# A minibinder's β-sheet against a short-chain alcohol dehydrogenase

The starting design was a 94-residue minibinder that laid its β-strands across loops and short helices of the target, a short-chain alcohol dehydrogenase.

Target sequence: MMTMEGKICLVTGSTSGIGKEIAAGLAEMGAKVVLVGRSREKCETAIQDVIAMTADSRVSSGLLSYLVADLSSQQSVRQLAKDFADSHDRLHVLVNNAGVFMSKRELTVDGIEYTLAVNHLAPFLLTNLLLGRLKAGAPSRIITTSSVAHRGIKIDFDDLQMMNKGYSGIRAYGQSKLANILFTRELARRRLQGTGVTANCFHPGAVRTNLVRGSSYGLVWGAASVFFTSPQKGADTAIYLASSDEIKNVSGEYFVKRKQAKASDAAYDDDAAERLWRASEQLTGIQT

Starting binder sequence: MEVIVKGKYAEIKLVLEDDELKVTVKLFDVENIVVILMPQKYGDKYLISGFVYDVETMDAEYIEETAKIKTEEDLKKMAEKILEKIEKFIEKKK

This is the structural model for those sequences.
Amino acid sequence: MMTMEGKICLVTGSTSGIGKEIAAGLAEMGAKVVLVGRSREKCETAIQDVIAMTADSRVSSGLLSYLVADLSSQQSVRQLAKDFADSHDRLHVLVNNAGVFMSKRELTVDGIEYTLAVNHLAPFLLTNLLLGRLKAGAPSRIITTSSVAHRGIKIDFDDLQMMNKGYSGIRAYGQSKLANILFTRELARRRLQGTGVTANCFHPGAVRTNLVRGSSYGLVWGAASVFFTSPQKGADTAIYLASSDEIKNVSGEYFVKRKQAKASDAAYDDDAAERLWRASEQLTGIQT
Amino acid sequence: MEVIVKGKYAEIKLVLEDDELKVTVKLFDVENIVVILMPQKYGDKYLISGFVYDVETMDAEYIEETAKIKTEEDLKKMAEKILEKIEKFIEKKK
């Protein structure tokens, strides 16, 4: 029952897949949802899709809007934050959902390895730029997508951008998703105390990719959504984290299938979390 | 050149032709296990990185093997190391 009416939500990567389902779920609960996508055309299409996915007349009559941003560009991330802040005096829910998977090492326009830039530095930068609006919206929530792929990975501070070793898209992806857990924990421990803002992260769960089952040979590639076979199931935990009173005071935690879960040991390395925060400040130019 | 190595729960096939490495995985009678393997060339070496994941328990393990491959024996050793890691993950689950 208690709805998201009067709540303002910003969801990145929301023109398709899990992000679109998150936007639809929050809008169906009465939230005003700002979608983020790379082009006007994709955003407008996504809004029409969300309207069609819901029966709530409030959705068709003005709960949805969008901002265009390219999260691989830090200038674009800064403009996204400015455009949001110019239109809204508070933010109740930030969902850092956007992500990519890169099979080859590529650099962004900022000269940064693409997976690190989009999956971790963009959430880091956007969250910090919008912190004032999140505080104004308190009680408010930051939700960041991680992945089970973080397991078995450590942050390689000597080669964070994978310049000196063979590039592995899986390792880069896993490192970026571990970085998001460390980021979430550092936010909760060192940055959000006393603000009324909470931060949690999640693995989308309930995602099954049938890469190899039974007697068949298989090789499967995935972008940011390697483990998603149902966007609805992948969105469920994020919607829960955004809206449930059950976890209103929970912060700094990793969730799977709506349940708090233990991440890998590397995710609890507080020295690594602080080092990563400083590296992220240097790579984005933001002072926190 | 081509090798196939077979274990209790999985079979790994590696094919190296024209400096392109391809990998295929076959699982036997194992539910809720996903294996992702990605081959690539880096300089004079070949890299296979990957991920084995249990969709039910949400446990996972990262896989990485790098090798210079000049002979079929080199290719076979790489396949055996990958197979061993996958098999250990599945055996631990059981």
């Amino acid at each position: 029952m208690m709805t998201m009416e009067g709540k303002i939500c910003l969801v990145t990567g929301s023109t398709s897949g899990i992000g679109k389902e998150i936007a639809a779920g929050l809008a169906e609960m009465g939230a005003k949802v700002v979608l983020v996508g790379r082009s006007r055309e994709k955003c407008e299409t996504a809004i029409q899709d969300v309207i069609a996915m819901t029966a709530d007349s409030r959705v068709s009559s003005g709960l949805l809007s969008y901002l265009v941003a390219d999260l691989s560009s830090q200038q674009s991330v800064r403009q996204l934050a400015k455009d949001f802040a110019d239109s809204h005096d508070r933010l109740h829910v930030l969902v850092n959902n956007a992500g990519v998977f890169m099979s080859k090492r590529e650099l962004t326009v900022d000269g940064i390895e693409y997976t690190l830039a989009v999956n971790h530095l963009a959430p880091f930068l956007l969250t910090n730029l919008l912190l004032g609006r999140l505080k104004a919206g308190a009680p408010s929530r930051i939700i960041t997508t991680s992945s089970v792929a973080h397991r078995g990975i450590k942050i390689d501070f000597d080669d964070l951008q994978m310049m000196n070793k063979g590039y592995s898209g899986i390792r880069a992806y896993g490192q970026s998703k571990l970085a998001n857990i460390l980021f979430t924990r550092e936010l909760a421990r060192r940055r959000l105390q006393g603000t009324g803002v909470t931060a949690n992260c999640f693995h989308p769960g309930a995602v099954r990719t049938n890469l190899v089952r039974g007697s068949s040979y298989g090789l499967v590639w995935g972008a940011a959504s390697v483990f998603f076979t149902s966007p609805q199931k992948g969105a469920d935990t994020a919607i829960y984290l955004a809206s449930s009173d059950e976890i209103k005071n929970v912060s700094g935690e990793y969730f799977v299938k709506r349940k708090q879960a233990k991440a890998s040991d590397a995710a609890y390395d507080d020295d690594a979390a602080e080092r990563l925060w400083r590296a992220s400040e240097q790579l984005t130019g933001i002072q926190t | 050149m081509e090798v196939i190595v077979k274990g209790k729960y999985a079979e790994i096939k590696l094919v190296l032709e024209d400096d392109e490495l391809k990998v295929t995985v076959k699982l036997f009678d194992v539910e809720n296990i996903v294996v992702i393997l990605m081959p690539q060339k880096y300089g004079d070496k070949y890299l296979i990185s990957g991920f084995v994941y249990d969709v039910e328990t949400m446990d996972a393990e990262y896989i990485e093997e790098t090798a210079k491959i000049k002979t079929e024996e080199d290719l076979k050793k790489m396949a055996e190391k990958i197979l061993e890691k996958i098999e250990k993950f599945i055996e631990k689950k059981k």

All structures, and the effect of every change, were predicted by computer rather than measured. In what follows, residues numbered above 100 belong to the target and the others to the binder.

Binder strands 2 and 3 lay against the target near Y217. Strands 4 and 5 supplied nonpolar contacts: I36 with F227, M38 with F101 and I170, F51 with A149, and Y53 with V148. Strand 6 ran past two target arginines, R151 and R171. Each candidate was made from, and compared with, the best design up to that point, called the parent sequence.

## Strands 4 and 5

The first candidate combined V23->A, E31->Q, V35->P and Y53->F, and was predicted to weaken binding greatly. It could not be placed reliably on the target. Phenylalanine lacks the hydroxyl with which Y53 had hydrogen-bonded to H203, and proline at 35 may have disrupted backbone pairing in strand 4, but the four effects could not be separated.

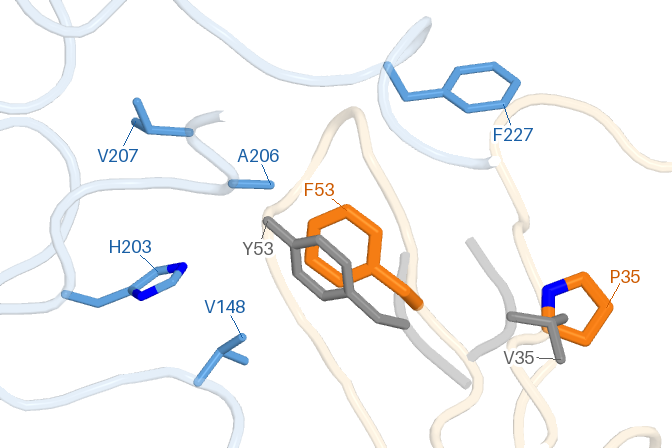
Y53->F and V35->P near target V148, H203 and F227, with old side chains in gray, new ones in orange and target residues in blue. Here and below, any dashes link polar atoms that lie close in one sampled model; the text goes by what most predictions agree on, which may be fewer bonds.

Shortening one strand 4 side chain, I36->V, decreased predicted affinity. Isoleucine had rested against F227, whereas valine met W221 in a shifted pose. New contacts elsewhere, including a salt bridge from D59 to R151, did not make up the difference. Isoleucine's extra carbon may have provided the reach needed for F227.

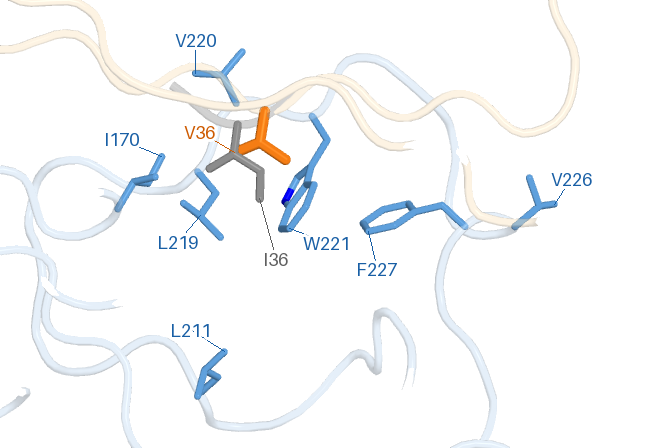
I36->V beside target W221, V226 and F227.

V34->S, on the same strand, also brought a predicted loss. Valine had only grazed T209, while serine packed against it and hydrogen-bonded to its backbone. The binder shifted, however, separating M38 from S103, Y53 from V148 and M58 from V256. One local hydrogen bond was apparently worth less than the packing given up elsewhere.

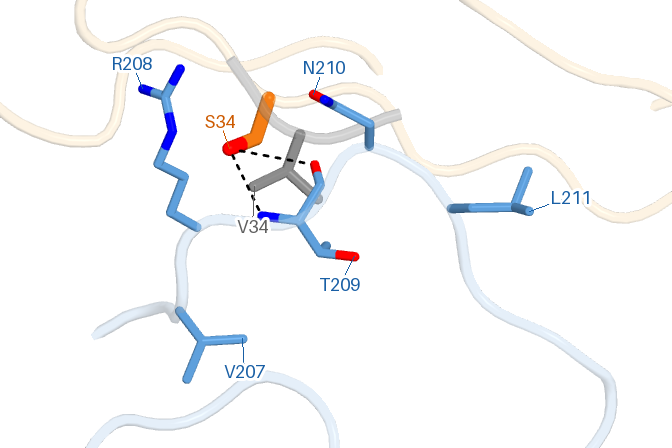
V34->S beside the target segment from V207 to L211.

Together, E11->S, N32->D, Y42->E and L47->I were expected to reduce affinity sharply. In the parent sequence, E11 and N32 had hydrogen-bonded to Y217 and R208 respectively, Y42 had lain against K165 and G166, and L47 against S168. No dependable pose emerged, perhaps because so many separate contact points were altered at once.

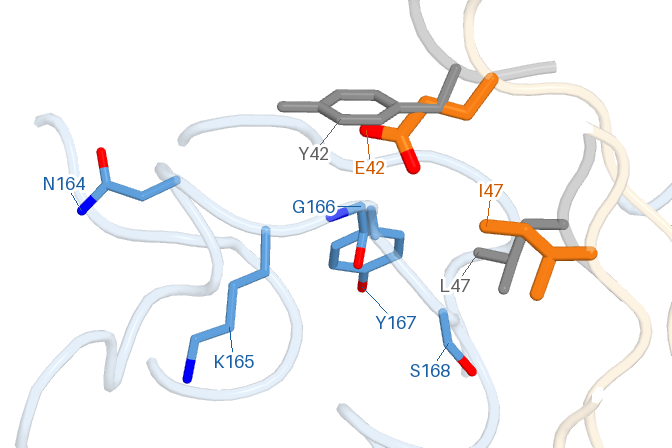
Y42->E and L47->I near target K165, G166 and S168.

The next candidate carried V23->K, L37->H, S49->K and D59->Q, and gave a large predicted loss. Its placement was uncertain too. Of the original residues, only S49 on strand 5 had made a firm contact, a hydrogen bond to S168. A long, charged lysine may have crowded that spot, although the other changes could also have disturbed the binder's fold.

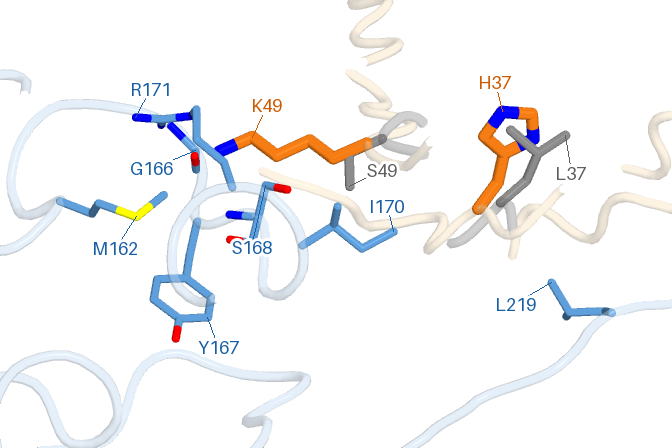
S49->K and L37->H, laid onto the parent sequence's pose, near target S168, I170 and L219.

## Strand 6 and the neighboring sheet

M58->D left predicted affinity about the same. Methionine, on strand 6, had packed against H203, G205, V256 and K257. As the pose shifted, aspartate kept the V256 contact and the backbone hydrogen bond to R151, touched V148, and added a salt bridge to R151 and a hydrogen bond to Y254. These polar gains seemed to balance the lost packing, and the change was not kept.

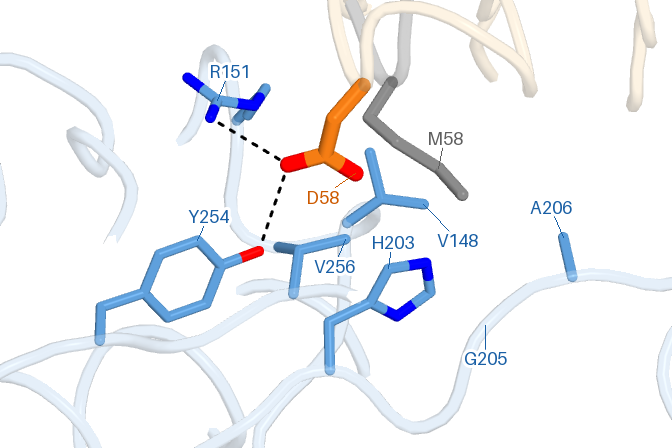
M58->D among target V148, R151, H203, Y254 and V256.

Combining V34->A, I36->V, M38->L and Y53->F was predicted to weaken binding. L38 still reached F101 and I170, though not S103, and position 34 remained marginal. Position 36 lost its packing with F227, F53 lost the H203 bond and merely brushed V148, and Y62 moved off R171. Trimming several side chains probably loosened the sheet's fit.

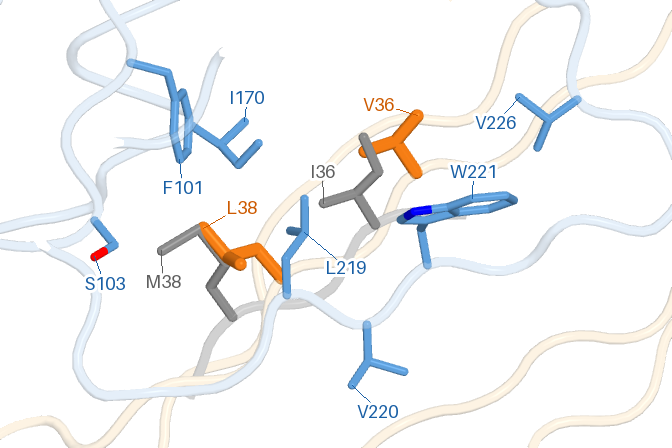
M38->L and I36->V near target F101, S103, I170 and W221.

With V35->K alone, predicted affinity decreased. Neither valine nor lysine made a lasting target contact from this strand 4 position, so direct contacts did not explain the result. Elsewhere, D59 gained a salt bridge to R151 while M38 lost F101, suggesting an indirect effect through the sheet.

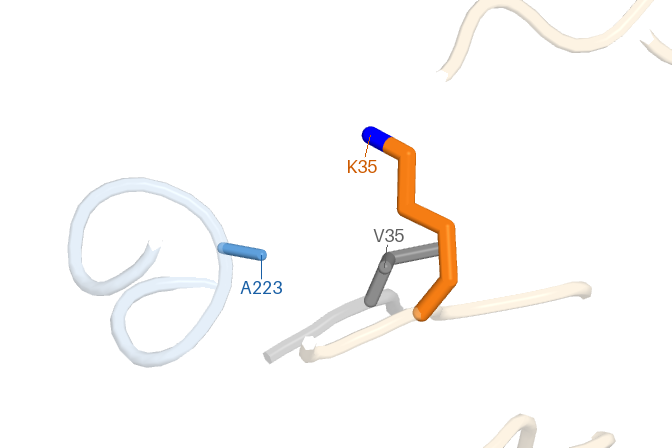
V35->K with target A223.

A candidate bearing V35->H, L37->R, S49->V and M58->L showed a large predicted loss, and its pose was too uncertain to interpret. Valine at 49 lacked the hydroxyl to bond with S168, and leucine altered the shape presented to H203 and V256. The polar replacements at 35 and 37, which had made little or no target contact, may have unsettled strand 4.

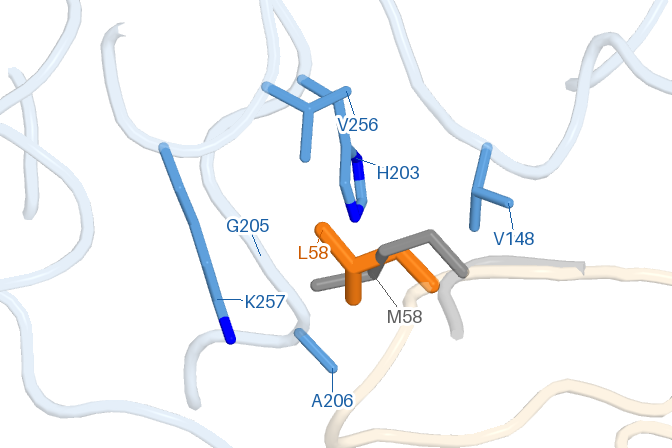
M58->L near target H203, G205, V256 and K257.

Predicted affinity fell steeply with V25->I, M38->Y, Q40->V and S49->A. Tyrosine kept F101 and I170 and added L219, I25 met G222, and A49 met I170. Yet the hydrogen bonds from position 25 to G218, 40 to Y167 and 49 to S168 disappeared, and the shifted pose drew A60 off R151 and Y62 off I170 and R171. The new packing appeared to be a poor trade.

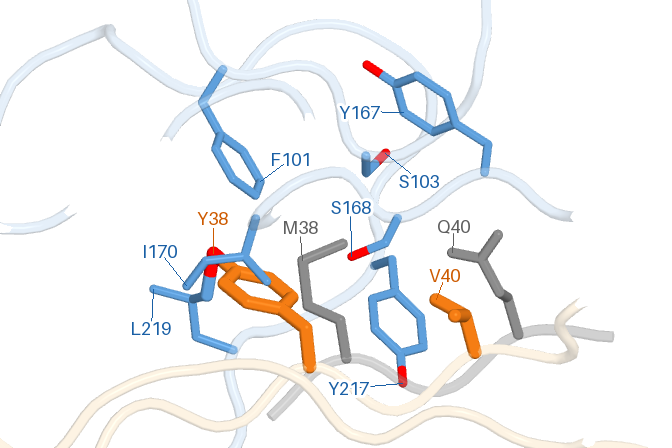
M38->Y and Q40->V near target F101, Y167, I170 and L219.

The set L27->V, M38->F, A60->T and E64->A was expected to reduce affinity greatly, and yielded no trustworthy pose. L27 had contacted V212, A60 had lain against R151, and E64 had formed a salt bridge with R171. Removing that charge and placing a rigid ring near F101 were both plausible costs. The starting design remained the parent sequence.

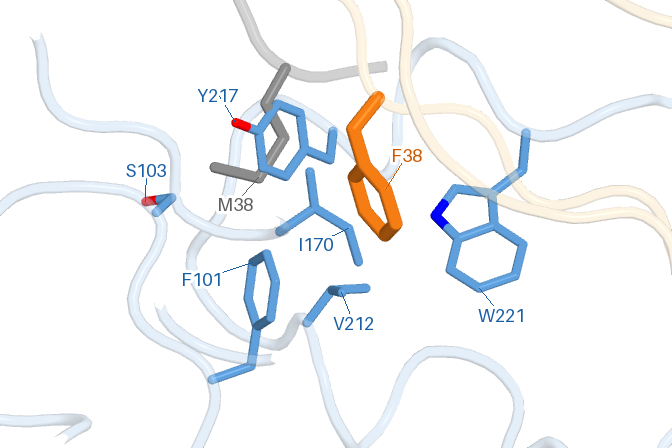
M38->F near target F101, S103 and I170.

## The target surface around V148 and R151

Joining V34->S, M38->L, F51->H and M58->D was predicted to strengthen binding. On strand 5, histidine preserved phenylalanine's packing against A149 and added hydrogen bonds to the backbone of A149 and R151, which a ring without polar atoms cannot offer. D58 again engaged R151 and Y254, L38 held F101 and I170, and S34 only skimmed S225. In the shifted pose, S49 reached I170 and Y42 left K165.

F51->H was the only change not seen before, but it was never tried alone. Since V34->S had been unfavorable by itself and M58->D neutral, the gain could have come from the histidine or from the combination. All four changes passed into the new parent sequence.

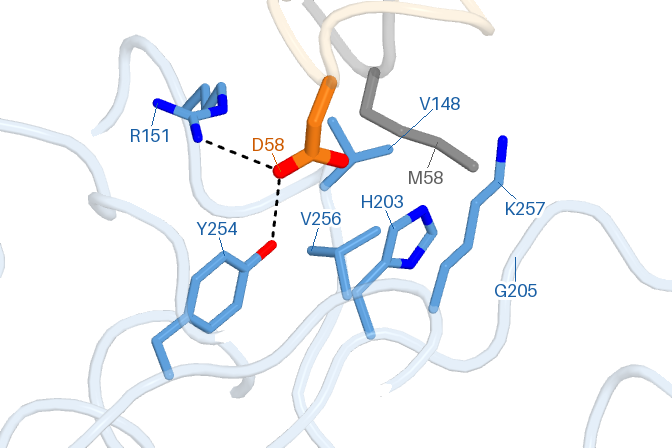
M58->D with target V148, R151, Y254 and V256.

On that background, Y53->I was expected to enhance affinity. Tyrosine in this parent sequence packed against V148 but no longer bonded to H203. Isoleucine kept the V148 contact as the pose adjusted, so the contacts alone did not explain the gain. A compact, β-branched side chain may have suited both the strand and its nonpolar neighbor once the hydroxyl had no target partner. The change was carried forward.

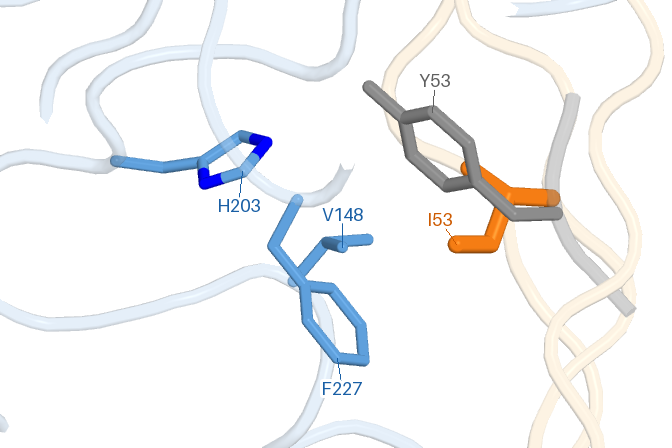
Y53->I near target V148, H203 and F227.

The same substitution on strand 6, Y62->I, produced a large predicted loss. Tyrosine had spread across G152, I153 and I170, whereas isoleucine reached only R171. The binder also moved, parting I36 from F227. This surface seemed to need the breadth of a ring, and Y62 was retained.

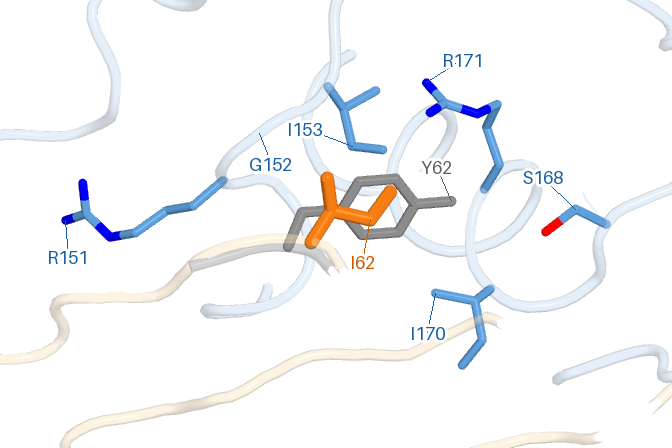
Y62->I among target G152, I153, I170 and R171.

With N32->Q, L38->G, E56->D and D58->E, predicted affinity decreased. In the binder's loops, Q32 made no steady contact and D56 formed a salt bridge with R208. The longer E58 paired with K257 and hydrogen-bonded to H203 and the A206 backbone, giving up aspartate's R151 salt bridge and Y254 bond. Glycine at 38 lost F101 and scarcely reached I170, while S49 lost I170 and V55 its backbone bond to K257. The added polar contacts probably could not repay the lost packing, and none of these changes was kept.

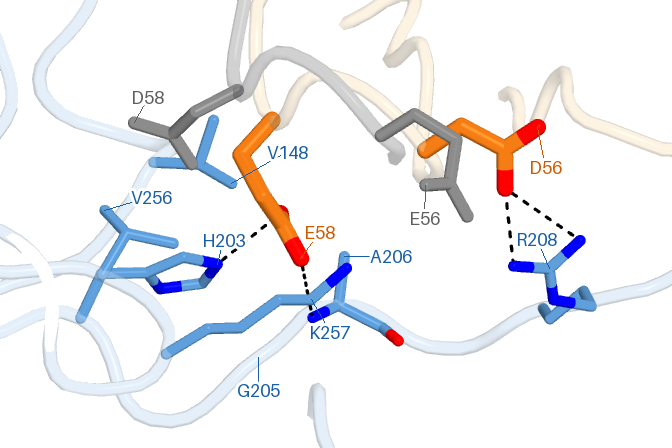
D58->E and E56->D near target H203, A206, R208 and K257.

## The interface as a whole

The best design overall carried V34->S, M38->L, F51->H, Y53->I and M58->D. It showed a large predicted gain over the start, and its interface was modelled with confidence.

Final binder sequence: MEVIVKGKYAEIKLVLEDDELKVTVKLFDVENISVILLPQKYGDKYLISGHVIDVETDDAEYIEETAKIKTEEDLKKMAEKILEKIEKFIEKKK

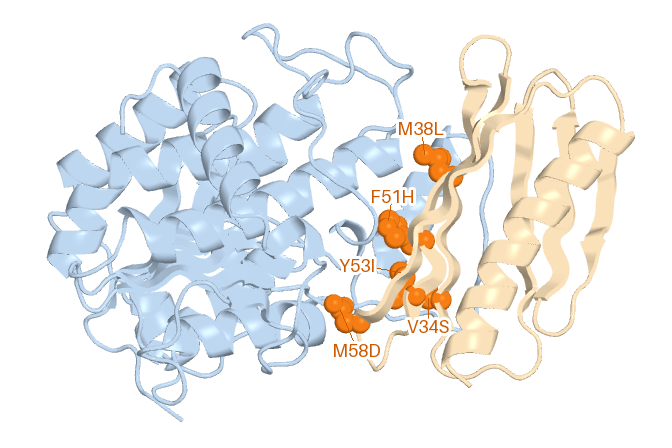
The final complex, with the target in pale blue, the binder in pale orange and side chains that differ from the start as orange spheres.

The predictions favored a sheet with well-sized packing residues: isoleucine at 36 for F227, leucine or methionine at 38 for F101 and I170, isoleucine at 53 for V148, and a broad tyrosine at 62 across G152, I153 and I170. Around them, the favored design matched polar groups to the target. H51 bonded to the backbone of A149 and R151, Q40 and Y42 to that of Y167 and G166, and the acidic D58 and E64 paired with R151 and R171. Support for H51 and D58 came only in combination, and S34 may simply have been carried along.

The predictions argued most directly against shortening I36, exchanging the ring at 62 for isoleucine, or placing lysine at 35. Combined changes cautioned more tentatively against glycine or an aromatic ring at 38 and against replacing the small serine at 49. Extra hydrogen bonds and salt bridges were favored only when the packing against F101, V148, I170 and F227 survived alongside them.